# Tuning a nanobody against a HEAT repeat protein

The surface this nanobody covers is built mostly of helices, with a short loop at one edge, and it mixes acidic side chains with hydrophobic patches. It belongs to a HEAT repeat protein from Anaeromyxobacter sp. PSR-1. Every structure and outcome here is a model's prediction, unverified by experiment.

Target: MRVAAERRAREAVPALVERLRDPEPEVAHLAVGALGQLRDPRAVGPLIDLSQRGDGGMALALVRIIGDIGGPEAEGYLLTLEAGHPEPRVRAAARDALAELRAREAEAGRVAGK

Starting nanobody: EVQLVESGGGLVQTGDSLRLSCAASGSTDPFYIMAWFRQAPGKQRELVARVTRSGIPSYADFAKVRFTISRDTAKQTVYLQMSSLRPEDTAVYYCAVFTRSDLYWGQGTQVTVSS

The two are predicted to dock like this:
Amino acid sequence: MRVAAERRAREAVPALVERLRDPEPEVAHLAVGALGQLRDPRAVGPLIDLSQRGDGGMALALVRIIGDIGGPEAEGYLLTLEAGHPEPRVRAAARDALAELRAREAEAGRVAGK
Amino acid sequence: EVQLVESGGGLVQTGDSLRLSCAASGSTDPFYIMAWFRQAPGKQRELVARVTRSGIPSYADFAKVRFTISRDTAKQTVYLQMSSLRPEDTAVYYCAVFTRSDLYWGQGTQVTVSS
Repeated sequence: MRVAAERRAREAVPALVERLRDPEPEVAHLAVGALGQLRDPRAVGPLIDLSQRGDGGMALALVRIIGDIGGPEAEGYLLTLEAGHPEPRVRAAARDALAELRAREAEAGRVAGK
Repeated sequence: EVQLVESGGGLVQTGDSLRLSCAASGSTDPFYIMAWFRQAPGKQRELVARVTRSGIPSYADFAKVRFTISRDTAKQTVYLQMSSLRPEDTAVYYCAVFTRSDLYWGQGTQVTVSS
């Protein structure tokens, strides 16, 4: 049951990605949250694009969610934010998210390498 | 091995335009983020602009009005169109690209804006 429900939830990822472009901020916010829960790598690029277009209210949340999903594109984006984002709070959040992402990848590498 | 070739720098006058190019090669993975940084004498290196794989740009405040970043994915090349150049834009401009898990830097191209 859980596996089938998770499969159906991940089938919603393309529709949720489309909602990131919704002009109504609350719709975009809900989509960000749902994509963060699903942790599907397909969302990383669209979430980065949203982070780049948007100002304001979701900046720190997007950094955290992008880092939580992870992968090489997320890592690269977080590195560029840490290196050059004008807001110190965003740089610090990117540094923290990057450290957590790398710790998870190191743990995953140990398990995969047995 | 990732290789970056910057071009387009030079000596120009206040008010002039320049277009910087950086061609990237040597990776089997996509270049996820391409960016321009600059470093003026005695200053820290600072971001000028970055562009995502899908082409969404972001700019430092000083660059928002006068500079445009773009990329050509087929050529793996990133551009910085600089207009209305001012003496404070004098710096070495560095191309930066990201693949898999590392950020690669070009050698830099000098831009000098005389008054």

Numbering is sequential along each chain and follows no antibody scheme. Each trial mutates the running best, initially the starting nanobody.

## Trial 1

True or false: Y to F at position 32, I to A at 33 and S to G at 54 together weaken predicted binding.

Result: True. Originally, binder Y32 rests on target P72 and E73, I33 meets target Y77 and T80, and S54 hydrogen-bonds to target D49. All three mutations remove atoms, but with no reliable pose, none can be singled out.

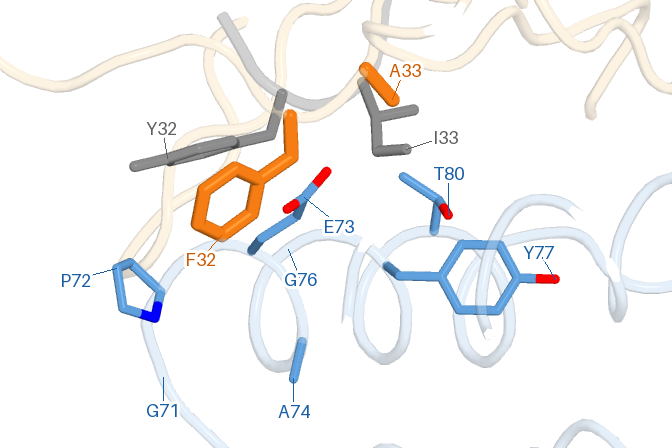
Mutations at 32 and 33 overlaid on the earlier pose near target P72, E73, Y77 and T80, with old side chains gray, new ones orange and target residues blue. Here and below, any dashes link polar atoms that lie close in one sampled model; some don't hold up in repeat predictions, and the text doesn't count them.

## Trial 2

Is P to T at position 57 expected to increase affinity?

Result: No, a decrease is expected. This CDR2 proline only grazes target Q52, and the variant cannot be placed confidently. Proline's rigidity may help shape the loop.

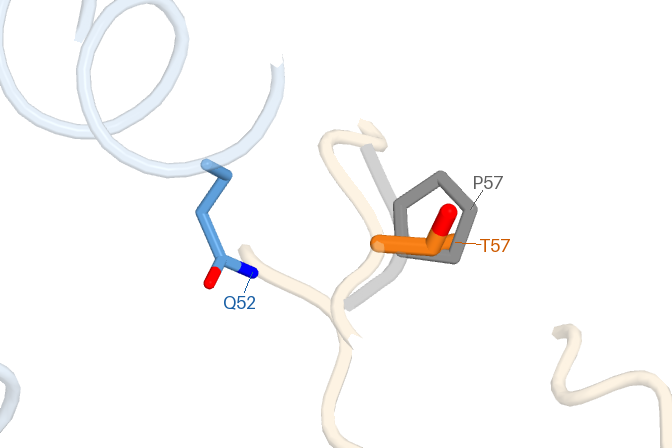
P to T at position 57, overlaid on the earlier pose beside target Q52.

## Trial 3

What verdict would you give I to Y at position 56?

Result: Unfavourable; predicted binding goes down. Binder I56 lies against target D49, and its backbone hydrogen-bonds to Q52. No dependable pose shows what the larger ring does here.

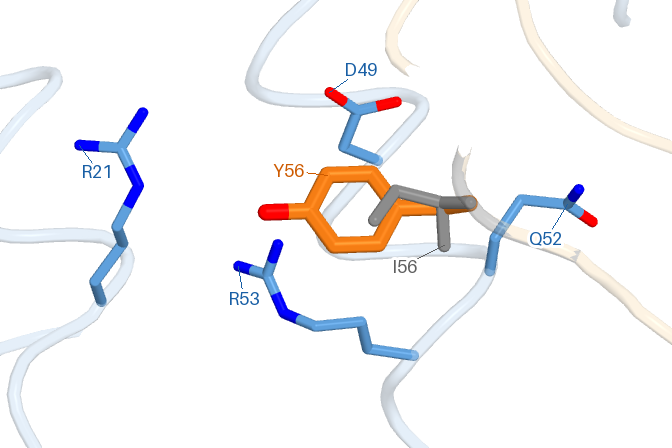
I to Y at position 56, overlaid on the earlier pose near target D49 and Q52.

## Trial 4

I need a binder at least as good as the running best. Does P to T at position 57 with S to K at 101 clear that bar?

Result: No, it is predicted to fall short. Binder S101, in CDR3, brushes target E75 and R102, and the variant's pose is uncertain. The threonine already hurts alone, so lysine need not be responsible.

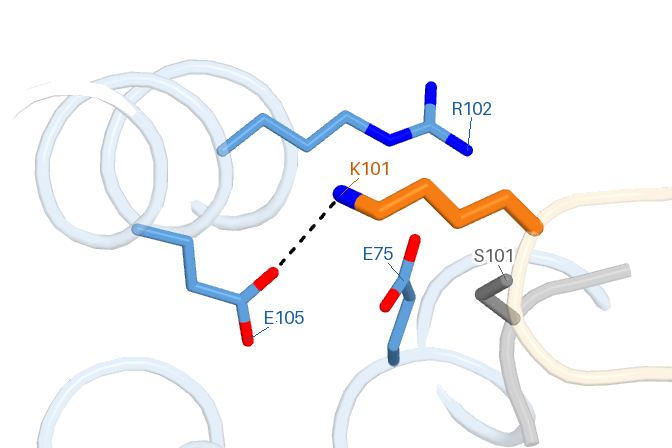
S to K at position 101, with target E75, R102 and E105.

## Trial 5

True or false: with R to S at position 53 and S to G at 58, the binder no longer matches the running best.

Result: True, it is predicted to bind less well. Binder R53 skims target E73, and S58 rests against target Q52. Losing a positive charge or a small contact could matter, but no trustworthy pose emerges.

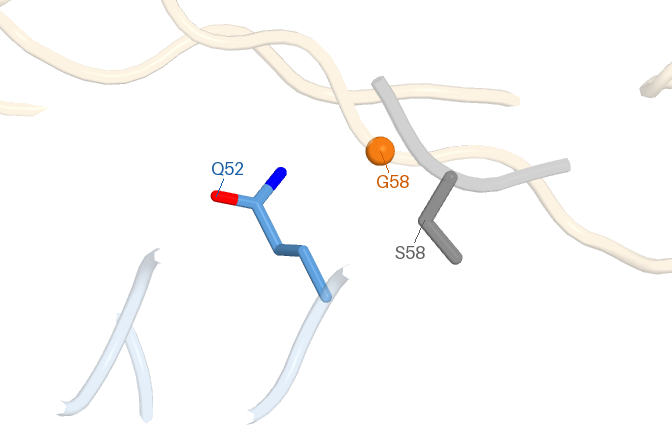
S to G at position 58, beside target Q52.

## Trial 6

Does combining I to Y at position 56, S to D at 58 and T to V at 99 retain, exceed or fall short of the running best's binding?

Result: It far exceeds it in the model, and becomes the running best. Binder Y56 spreads over target G45, P46 and D49, giving up isoleucine's backbone bond to Q52. D58 hydrogen-bonds to target Q52 and adds contact with I48. Position 99 makes no lasting contact before or after.

Elsewhere, binder R50 gains target T80 and L81, and S54's backbone bonds to target E73, suggesting that the nanobody reseats. Y56 alone was unfavourable, so credit belongs to the combination.

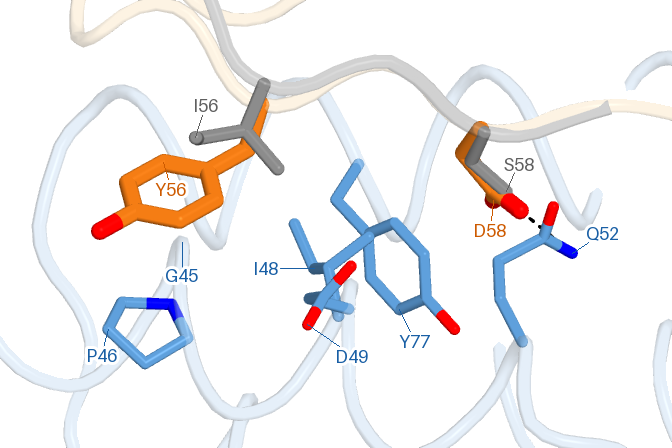
Mutations at 56 and 58 near target G45, P46, I48, D49 and Q52, with the old binder overlaid on the new pose.

## Trial 7

True or false: F to Y at position 98 loosens predicted binding.

Result: False; it is roughly equal, and F98 stays. Both rings cover target P72, E75, G76 and L79. Tyrosine adds a hydrogen bond to E75, which may merely replace bonds to water.

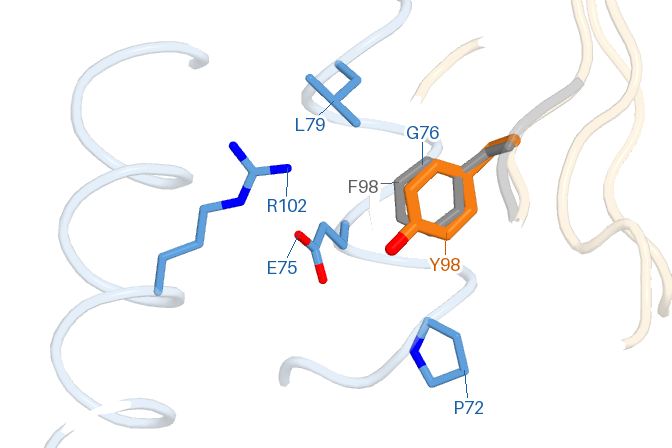
F to Y at position 98, among target P72, E75, G76 and L79.

## Trial 8

Are Y to I at position 32, S to V at 54 and L to Y at 103 expected to increase affinity?

Result: No, a large decrease is expected. In the running best, binder Y32 covers target P72 and E73, S54 bonds twice to E73, and L103 touches target L79. Valine cannot supply serine's side-chain bond, though without a credible pose the cause remains open.

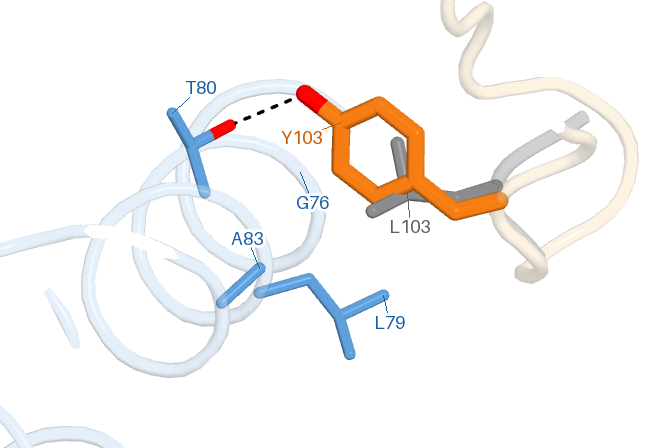
L to Y at position 103, near target L79 and T80.

## Trial 9

What verdict would you give S to K at position 101 by itself?

Result: Favourable; predicted binding rises, making this the running best. Serine offers just a backbone hydrogen bond to target R102. Lysine keeps it and forms salt bridges with target E75 and E105, so a long, positive side chain appears to suit this acidic pair. Binder I33 also gains contact with target E73.

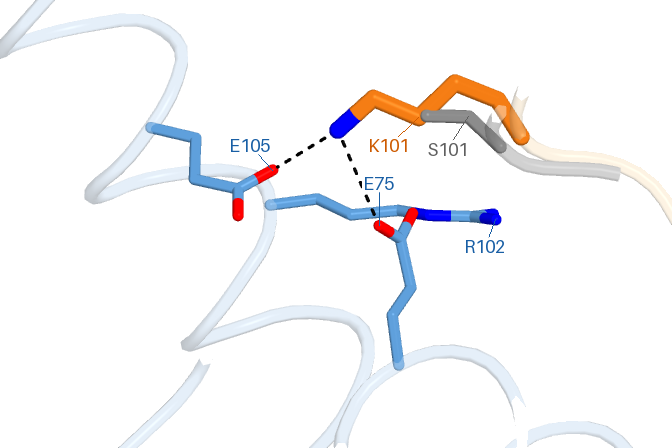
S to K at position 101, with target E75, R102 and E105.

## Trial 10

With K101 in place, does F to Y at position 98 at least match the running best?

Result: Yes, it is predicted to match it, and F98 stays. Tyrosine keeps phenylalanine's contacts with target E75, G76 and L79, adding P72 and a hydrogen bond to E75 without evident benefit.

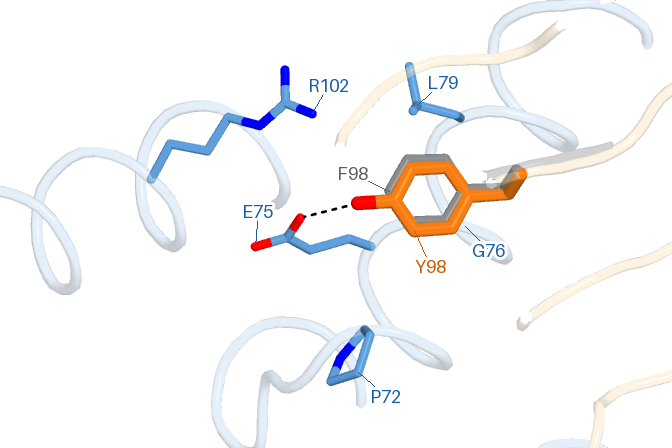
F to Y at position 98, near target P72, E75, G76 and L79.

## Trial 11

True or false: with F to W at position 98, the binder no longer holds the target as well.

Result: True; predicted binding is far weaker, with no convincing pose. Phenylalanine and tyrosine both fit against target G76 and L79, so tryptophan's double ring is probably too bulky.

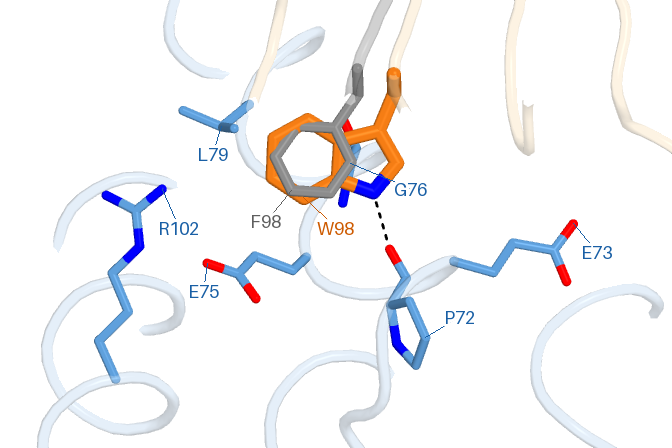
F to W at position 98, near target E75, G76 and L79.

## Trial 12

Does S to R at position 54 retain, exceed or fall short of the running best's binding?

Result: It falls short in the model. Arginine trades both of serine's hydrogen bonds with target E73 for one to the backbone of target P41. Binder I33 and T52 lose E73 too. Despite its complementary charge, arginine seems too long here.

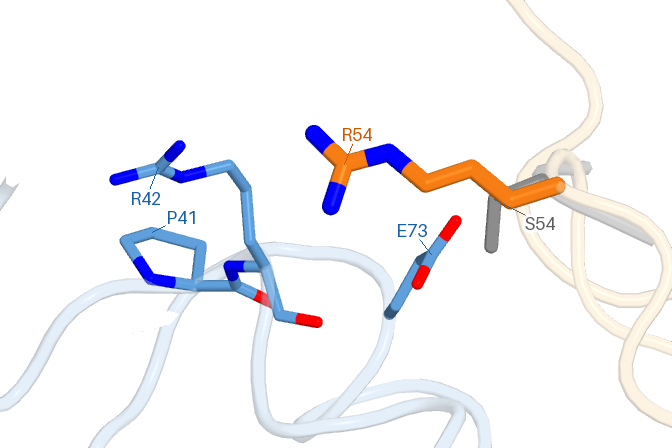
S to R at position 54, with target P41, R42 and E73.

## Trial 13

True or false: A to L at position 35 makes predicted binding less tight.

Result: True, and by a wide margin. Binder A35, in CDR1, only just reaches target T80. Leucine may crowd the interface or the nanobody itself; the pose is too uncertain to tell.

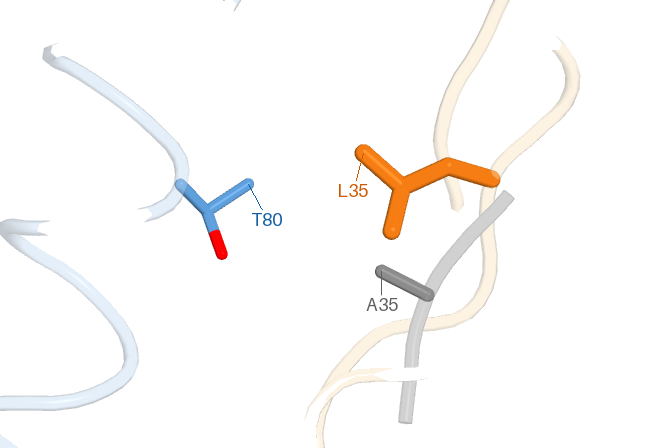
A to L at position 35, beside target T80.

## Trial 14

Are R to D at position 50 and D to S at 58 expected to increase affinity?

Result: Yes, an increase is expected, and the pair joins the running best. Binder D50 sits against target Y77 and T80, giving up arginine's hydrogen bonds to both and its contact with L81. The restored S58 keeps the bond to target Q52 but loses I48.

Meanwhile, binder I33 gains target Y77, and framework L47 gains target T80 and L81. A shorter residue at 50 may let these neighbours settle closer, though neither mutation is tested alone.

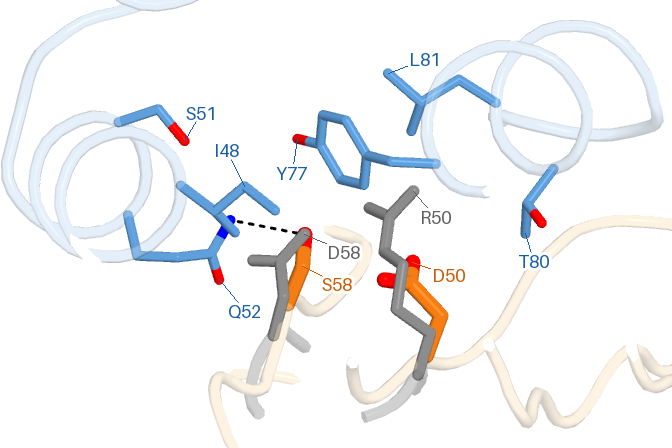
Mutations at 50 and 58, with target I48, Q52, Y77, T80 and L81.

## Trial 15

What verdict would you give Y to D at position 59 with D to E at 102?

Result: Neutral; predicted binding is flat, and neither is kept. Binder position 59 bonds to target Q52 through its backbone, which either residue can do, and 102 remains marginal to target L79. Binder S58 loses its bond to Q52 at no apparent net cost.

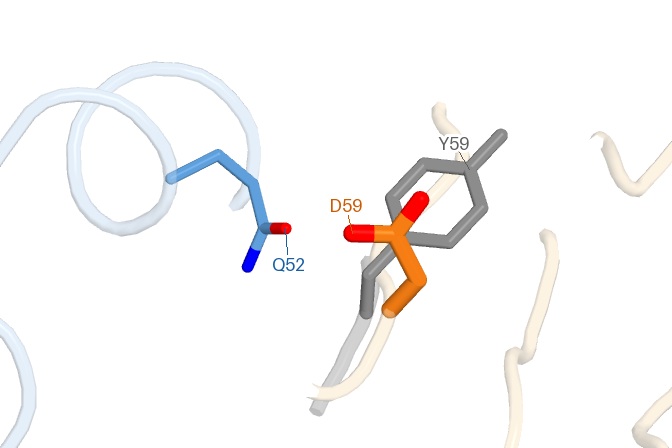
Y to D at position 59, beside target Q52.

## Trial 16

Does combining Y to L at position 32, D to Y at 50 and F to Q at 98 give a binder at least as good?

Result: No, it is predicted to fall far short. Binder L32 loses target E73 and scarcely reaches P72. Y50 leaves target Y77 and T80 for I48, and Q98 keeps only target G76. Binder R45 gains a bond to target A83's backbone, but L47 loses target L81, and R53 and S54 lose their backbone bonds to target E73. The damage cannot be pinned on one mutation.

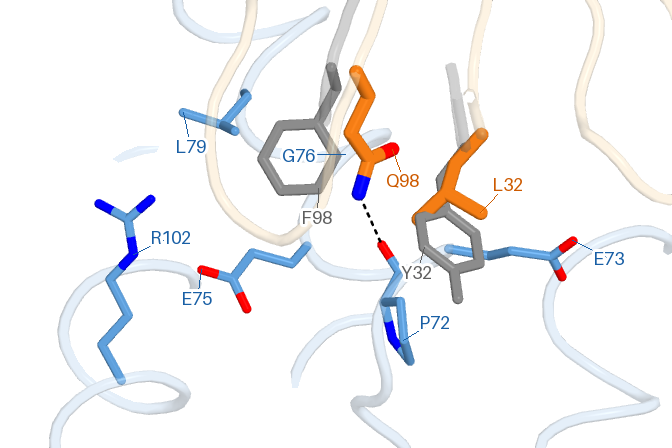
Mutations at 32 and 98, near target P72, E73, E75, G76 and L79.

## What this target wants

The best design comes from trial 14. It carries D50, Y56, V99 and K101, and is predicted to bind far better than the start, with a confidently modelled interface.

Final nanobody: EVQLVESGGGLVQTGDSLRLSCAASGSTDPFYIMAWFRQAPGKQRELVADVTRSGYPSYADFAKVRFTISRDTAKQTVYLQMSSLRPEDTAVYYCAVFVRKDLYWGQGTQVTVSS

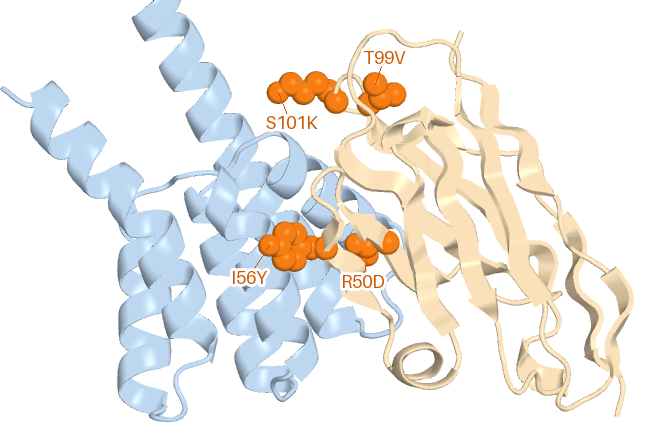
The final complex, with the target pale blue, the binder pale orange and side chains that differ from the start as orange spheres.

The predictions favor lysine at binder position 101 for target E75 and E105, a single aromatic ring at 98 over target G76 and L79, and a small hydrogen-bonding serine at 54 for target E73. With less certainty, they favor Y32 on target P72, Y56 on target G45 and P46, and a short D50 paired with S58. Binder I33, F37 and L47 supply hydrophobic contact from target Y77 to the loop at G84.

They argue against bulk at binder position 35, arginine at 54, tryptophan at 98 and threonine in place of P57. An extra hydrogen bond alone does not guarantee a predicted gain.